Target: mitochondrial thioredoxin from Endopterygota.

Target sequence: MSITNAFSCLCFVCVQVINSDNPVIVNFHAEWCDPCKILTPKMLELLENSDEIDVAIIDVETNLDLVETFEVKAVPAVLAFRNGVVVDKFIGLVDANSIETLIDKLKRKQQQKQ

Starting antibody Fv, numbered sequentially along each chain: VH: EVKLEESGGGLVQPGGSMKLSCAASGFPFSKHWIDWVRQSPEKGLEWVAEIRSKVKNYAIHYAESVKGRFTVSRDDSKSSVYLQMNSLRAEDTGIYYCSGGLKRYWGQGTLVTVSA VL: QVVLTQSPGIMSASPGEKVTITCSASSSLQTVYWFQQKPGTSPKLWIYSTTAPMSGVPARFRGSGSGTSYSLTISRMEAEDAATYYCQQDYSNTWTFGGGTKLEIK

Backbone model:
Amino acid sequence: MSITNAFSCLCFVCVQVINSDNPVIVNFHAEWCDPCKILTPKMLELLENSDEIDVAIIDVETNLDLVETFEVKAVPAVLAFRNGVVVDKFIGLVDANSIETLIDKLKRKQQQKQ
Amino acid sequence: EVKLEESGGGLVQPGGSMKLSCAASGFPFSKHWIDWVRQSPEKGLEWVAEIRSKVKNYAIHYAESVKGRFTVSRDDSKSSVYLQMNSLRAEDTGIYYCSGGLKRYWGQGTLVTVSA
Amino acid sequence: QVVLTQSPGIMSASPGEKVTITCSASSSLQTVYWFQQKPGTSPKLWIYSTTAPMSGVPARFRGSGSGTSYSLTISRMEAEDAATYYCQQDYSNTWTFGGGTKLEIK
């Protein structure tokens, strides 16, 4: 249930970001990142049963080209995309309230879409 | 095992030139950006330059203190980064490190001494 | 360019004492890193993402802070903790380091 829209492939992330009618949240994490172990499950919980926001969960150790492309200098990191453009970016310090606010903002704008 | 190894340091006169190397193994070097950092008693740790991977078209950034005098390059087929230092000054004296892997990997450093 | 100011520059602590090292930034940051360095060795990433200790870092180390104010705390000093500690940031596409705090054991 918690990862129904999650992708782990480089091709899926690029295609999802470029072609999605929904905003996409991309979460970068690593096995050695203890704060990531709290943030990623919380984010997936907040997005549970949502069909308004797509999510991709990216391990930095196996997706180095994406890390370089998006200049992910620290984990955890969260990037939000709409229409293939970054609309928000949180690197290293990711407060749960900020993620909740981001999700609410993305949902409101999606609901205004005709 | 990840390993970074700097080499090429030594004694050089002011105004001289020197080329440092950083050889890497144990990680996918060609996909990582690499930073040069130097250390001296007077200034402590000081970032020198950064070179990005092919995905970022090998973009380079320099500290203002070395811009125009230092050149970074990389050879991914040799898993190596280079620092060409020209017009050396006494304030360039220090131990030079390369670093990668989101700051996790550091070499042992190579000493550069610029002295008349 | 962001300036990081560490305080104190040098301090001593007895075994068991609480140690706090501060790092002030000239403008607001999202995160800082902490490095530990012992004489004759390269810097070692100690705390990443402001609060997260690297693997093998003793539990007595804790990082904290936000905005322009950050700190590294050792809850109970041990002899092996004697080292120089640096804060570092790279938010502005360049790295800057604090001046370092040399922590000595009494």

All structures were computed, and each binding outcome is a prediction drawn from the modeled interface, not a measurement.

## Variant 1

With heavy V55L + light Y48A + light N93P, the binder was predicted to hold the target less firmly, and it had no reliable pose. Light Tyr48 had rested against target Trp32 and Cys33 and hydrogen-bonded to the backbone there. Alanine probably left that surface uncovered, although enlarging heavy Val55 against the target helix or adding a proline may also have hurt.

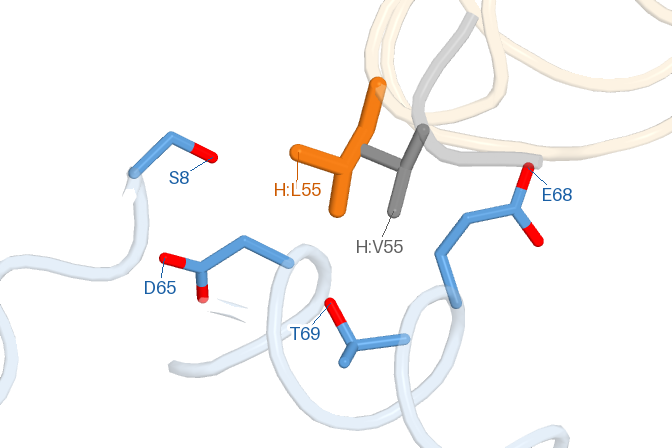
Heavy V55L near target Asp65, Glu68 and Thr69, with the old side chain gray, the new one orange and the target blue. Each close-up shows one of several predicted models, with close polar atoms joined by dashes; some don't hold up in repeat predictions, and the text doesn't count them.

## Variant 2

Heavy I34M + heavy K103E + light T51I + light N93H gave far tighter predicted binding, and this variant became the incumbent. Heavy Lys103 had grazed target Lys73, whereas glutamate lay against target Trp32, and heavy Glu50 gained a salt bridge to target Lys73. Light Ile51 reached target Pro35, where threonine had made no lasting contact. Less positive charge and more nonpolar contact plausibly outweighed heavy Arg104's lost salt bridge to target Glu61, but no edit was tested alone.

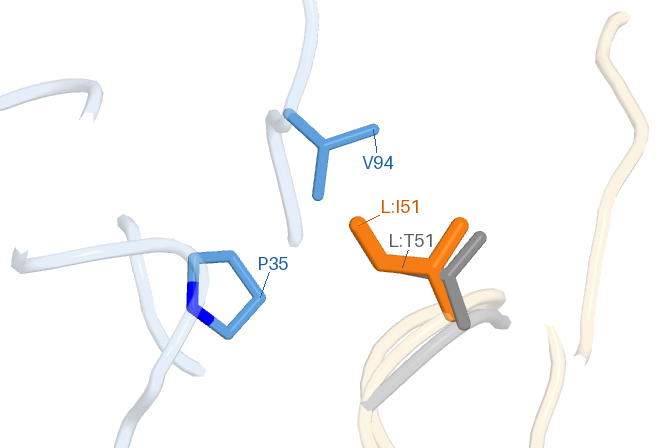
Light T51I beside target Pro35 and Val94.

## Variant 3

The heavy R52G + heavy E103K + light I51T + light S92G variant was expected to bind far less avidly than the incumbent. Glycine gave up heavy Arg52's salt bridges to target Glu68 and Glu71, while the reversions lost their packing against target Trp32 and Pro35. Heavy Arg104 recovered its bridge to target Glu61, which apparently could not compensate.

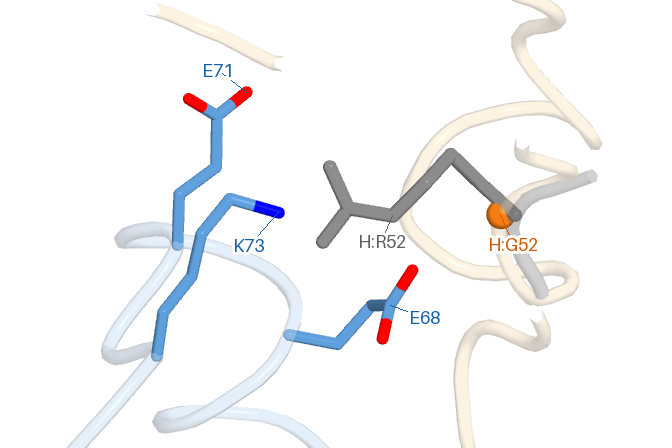
Heavy R52G near target Glu68, Glu71 and Lys73.

## Variant 4

Heavy K56F + heavy L102R + light Y48Q + light S49H rendered the modeled binder far less potent at binding, with no dependable placement. Heavy Leu102 had nestled among target Trp32, Val60, Val67, Lys73 and Ala74. Arginine probably suited this largely nonpolar patch poorly, and phenylalanine could not replace heavy Lys56's salt bridge to target Glu71.

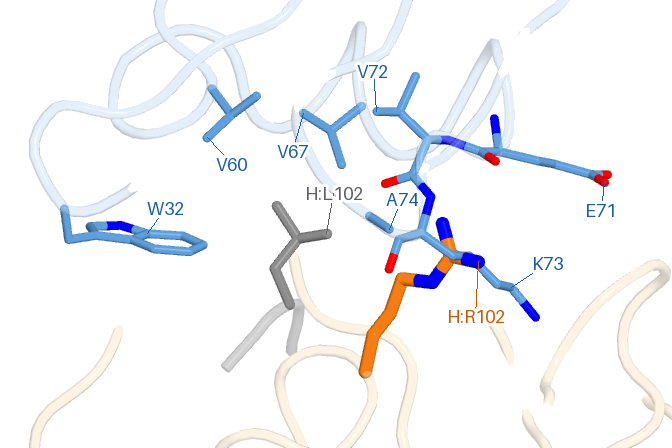
Heavy L102R, overlaid on the incumbent's pose, among target Trp32, Val60, Val67 and Lys73.

## Variant 5

With heavy R52H + heavy E103F + heavy R104Q + light Y33Q, the predicted hold was far weaker. The pose was too uncertain to show new contacts. Histidine, shorter and mostly neutral, seemed unlikely to reproduce heavy Arg52's salt bridges. The edits also put at risk the hydrogen bonds from heavy Arg104 and light Tyr33 to the backbone of target Lys73.

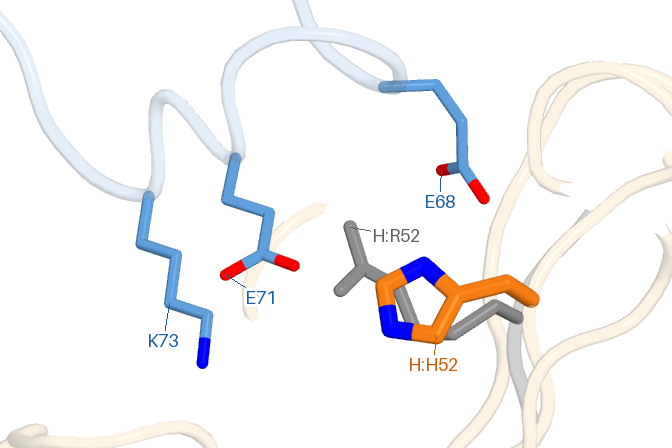
Heavy R52H beside target Glu68, Glu71 and Lys73.

## Variant 6

For heavy R52D + heavy S53H + light Q30Y + light D90E, computed binding was far looser, and no convincing complex emerged. Heavy Asp52 would face target Glu68 and Glu71, presumably turning attraction into repulsion. Histidine may also have crowded the spot where the small heavy Ser53 had hydrogen-bonded to target Glu68.

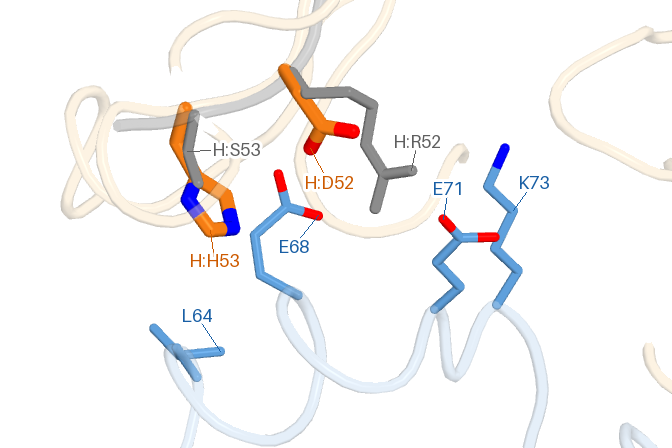
Heavy R52D + heavy S53H, overlaid on the incumbent's pose, near target Leu64, Glu68 and Glu71.

## Variant 7

The heavy H32N + light T31N + light D90E + light W95M variant was predicted to bind more avidly than the incumbent and replaced it. Light Asn31 kept threonine's contact with target Gly92 and added a hydrogen bond to the backbone of target Ile91, a natural partner for an amide. Light Glu90 lay against target Lys73, as aspartate had. The added bond may have helped, though its share could not be separated.

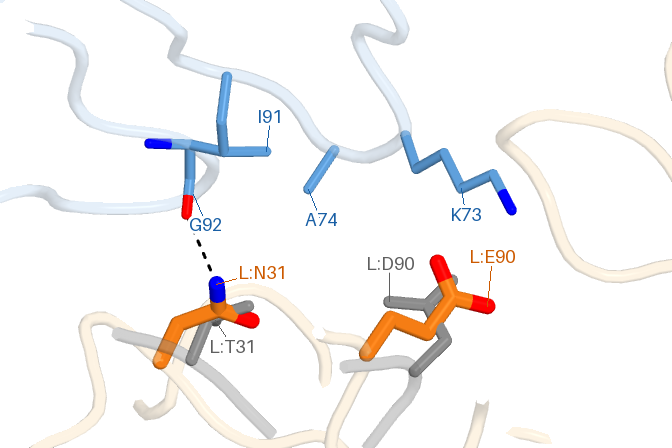
Light T31N + light D90E with target Lys73, Ile91 and Gly92.

## Variant 8

Heavy R52Q + heavy V55Q + light Y33N + light S92M rendered predicted binding far less potent and left the pose unresolved. Glutamine lacked the charge that had paired heavy Arg52 with the target's glutamates. Losing heavy Val55's compact fit against target Asp65 and Thr69, or the ring of light Tyr33, may have added to the cost.

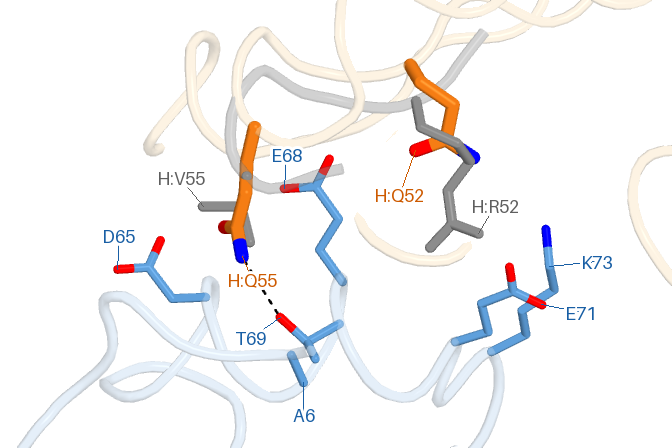
Heavy V55Q + heavy R52Q near target Asp65, Glu68, Thr69 and Glu71.

## Variant 9

With heavy N32F + heavy W33D + light N31E + light A52I, the binder was expected to hold on far less firmly, and it could not be placed reliably. Heavy Trp33 had lain across target Glu68 and Lys73. Aspartate would remove that broad surface and put an acid near an acid, a plausible cause. Isoleucine may also have been too bulky where light Ala52 met target Pro35.

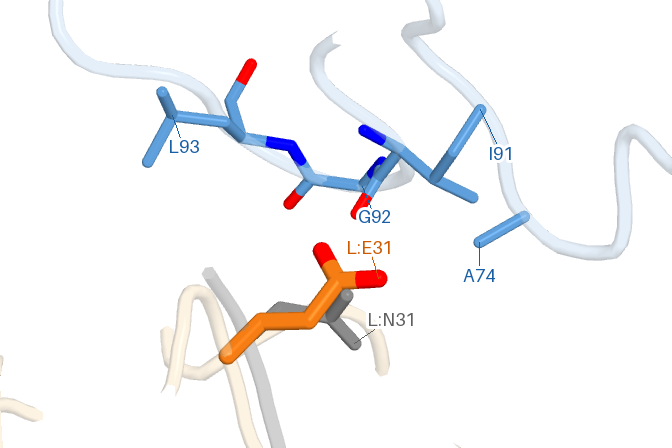
Light N31E, overlaid on the incumbent's pose, beside target Ile91, Gly92 and Leu93.

## Variant 10

Heavy W33F + heavy L102H + light Q30V + light S49I gave far looser modeled binding and no trustworthy pose. Light Gln30 had hydrogen-bonded to the target backbone at Lys89 and Ile91, and light Ser49 at target Val75. Nonpolar side chains cannot make such bonds, and histidine brought polarity to heavy Leu102's hydrophobic site, so either mismatch could have contributed.

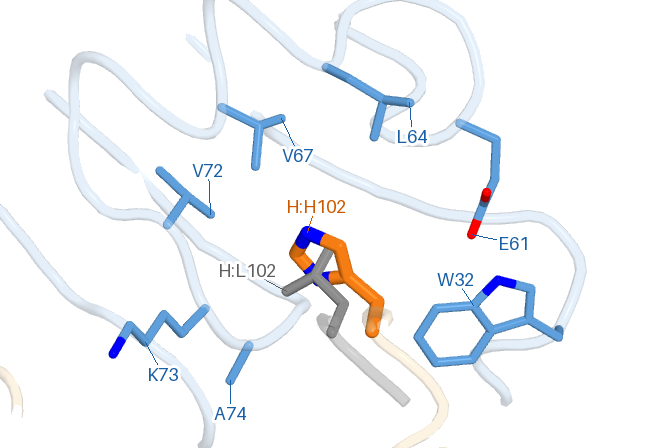
Heavy L102H among target Trp32, Val67, Lys73 and Ala74.

## Variant 11

The heavy R52G + heavy E103K + light V32L + light E90D variant was expected to bind far less avidly than the incumbent. Heavy Gly52 only brushed target Glu68, the arginine's salt bridges gone, and heavy Lys103 did not keep glutamate's contact with target Trp32. Heavy Leu102 also lost target Val60 and Val67. Variant 3 shared both heavy edits, which implicated the pair without separating them.

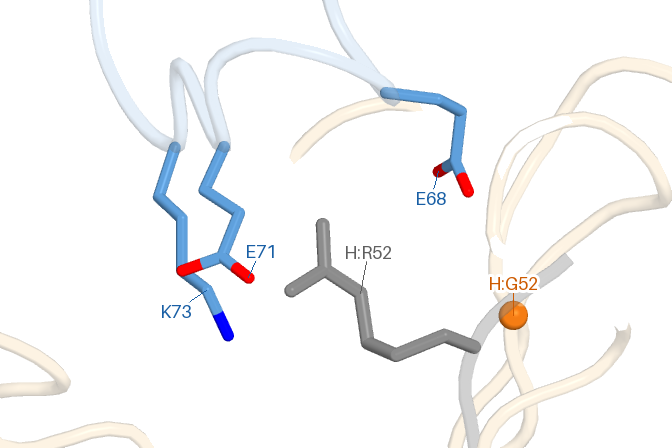
Heavy R52G with target Glu68, Glu71 and Lys73.

## Variant 12

Heavy K56L + light Y33T + light Y48F + light E90G made the binder far less potent in predicted binding, with no settled pose. Leucine could not maintain heavy Lys56's salt bridge to target Glu71, and glycine removed an acidic side chain from beside target Lys73. Poorer charge pairing was one possible explanation, though both light tyrosines had also bonded to the target backbone.

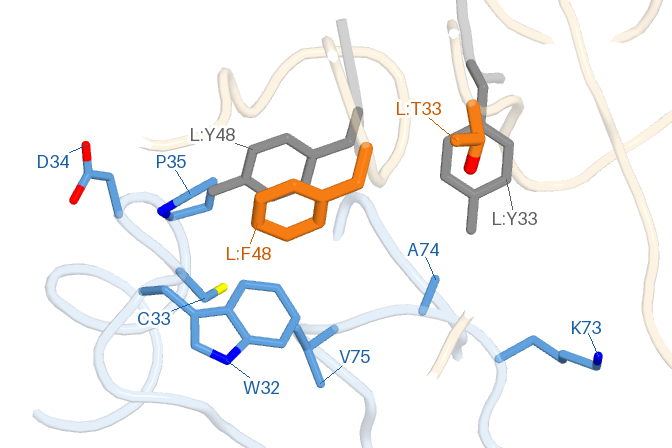
Light Y48F + light Y33T near target Trp32, Asp34, Pro35 and Lys73.

## Variant 13

With heavy R52K + heavy E103Y + light Y48R, the computed hold was far weaker and the new contacts were indeterminate. Keeping a positive charge at heavy 52 was not enough in this combination. Heavy Glu103 and light Tyr48 had both leaned on target Trp32, and a bulky tyrosine and a flexible arginine may have disrupted that fit.

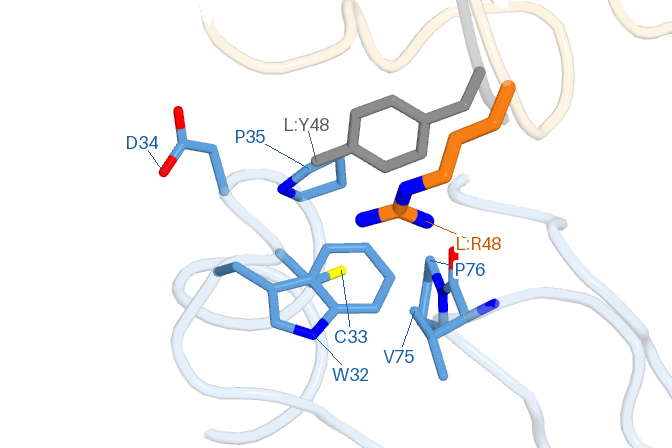
Light Y48R, overlaid on the incumbent's pose, beside target Trp32, Cys33 and Pro35.

## Variant 14

For heavy S53D + light N31R + light A52R, predicted binding was far looser, without a credible pose. Aspartate probably repelled target Glu68, heavy Ser53's former hydrogen-bond partner. The arginines may have been too large where light Asn31 and Ala52 had sat against target Gly92 and Pro35.

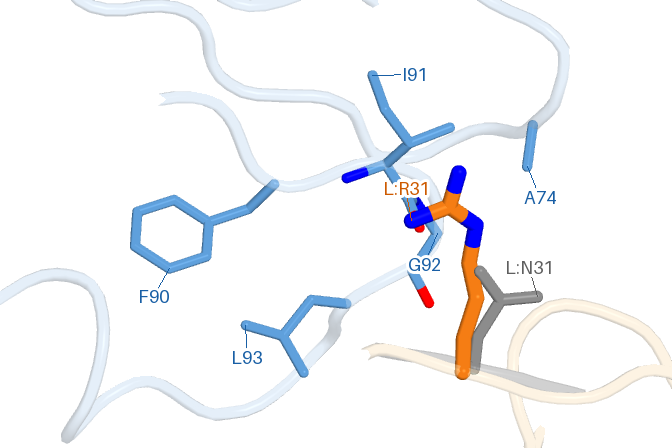
Light N31R, overlaid on the incumbent's pose, near target Phe90, Ile91 and Gly92.

## Variant 15

The heavy S53K + heavy K56R + light H93R variant was expected to bind far less avidly than the incumbent, and its placement was uncertain. Extra positive charge near target Glu68 and Glu71 thus did not guarantee a gain. A long lysine perhaps spoiled the close hydrogen bonding between heavy Ser53 and target Glu68.

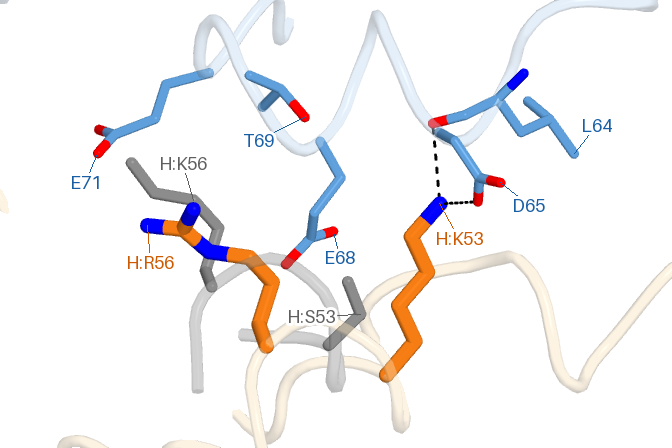
Heavy K56R + heavy S53K near target Asp65, Glu68, Thr69 and Glu71.

## Variant 16

Light V32L + light Y33F + light Y48H rendered predicted binding more potent, and the edits were kept. Light His48 still lay against target Trp32 and Cys33 but lost tyrosine's contacts with target Asp34 and Pro35. Light Phe33 lost the hydrogen bond to target Lys73, and light Leu32 made no lasting contact. Elsewhere, light Ser49 bonded to the backbone of target Gly92 and light Met54 reached target Trp32, while heavy Arg52 lost its bridge to target Glu71. These mixed changes did not clearly explain the gain.

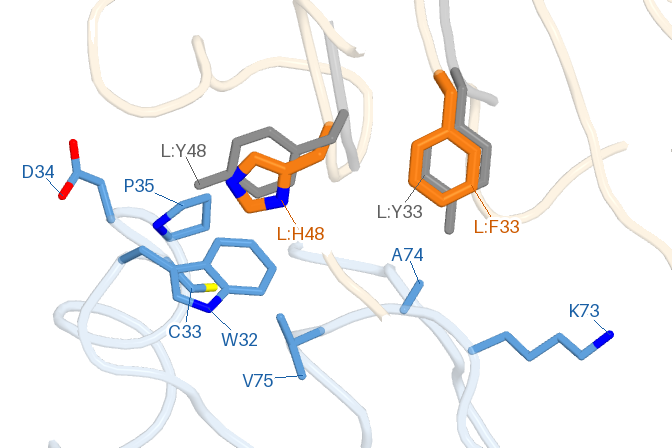
Light Y48H + light Y33F with target Trp32, Cys33, Lys73 and Ala74.

## Final design

Variant 16 was the best overall, with far better predicted binding than the start. It carried heavy H32N + I34M + K103E and light T31N + V32L + Y33F + Y48H + T51I + D90E + N93H + W95M.

Final sequence: VH: EVKLEESGGGLVQPGGSMKLSCAASGFPFSKNWMDWVRQSPEKGLEWVAEIRSKVKNYAIHYAESVKGRFTVSRDDSKSSVYLQMNSLRAEDTGIYYCSGGLERYWGQGTLVTVSA VL: QVVLTQSPGIMSASPGEKVTITCSASSSLQNLFWFQQKPGTSPKLWIHSTIAPMSGVPARFRGSGSGTSYSLTISRMEAEDAATYYCQQEYSHTMTFGGGTKLEIK

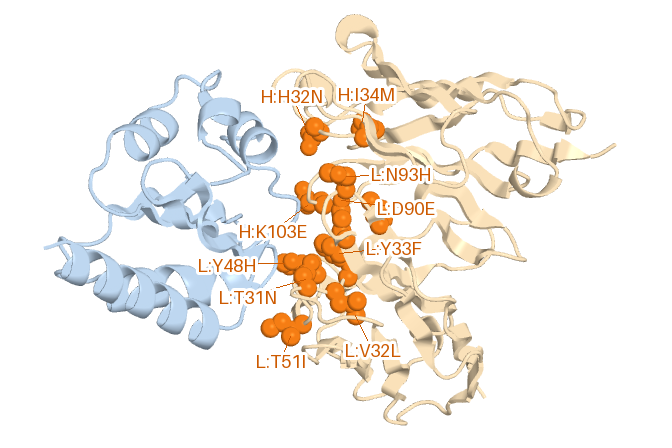
The final complex, with the target pale blue, the binder pale orange and side chains that differ from the start as orange spheres.

## What the predictions favored

Because edits always came in groups, these preferences are inferences. Along target Asp65, Glu68 and Glu71, the predictions favored positively charged heavy Lys31, Arg52 and Lys56, with a small hydrogen-bonding heavy Ser53. Target Lys73 suited the acids heavy Glu50 and light Glu90, alongside heavy Trp33's broad ring.

Around target Trp32, they favored nonpolar heavy Leu102, glutamate over lysine at heavy 103, and histidine or tyrosine at light 48. The target backbone from Lys89 to Gly92 suited neutral polar residues at light 30, 31 and 49. Every improved design kept a ring at light 33, though its hydroxyl was dispensable.

The predictions argued against combinations that replaced heavy Arg52, put acids beside target Glu68, made heavy 102 polar, or added bulk at heavy 53 or light 52.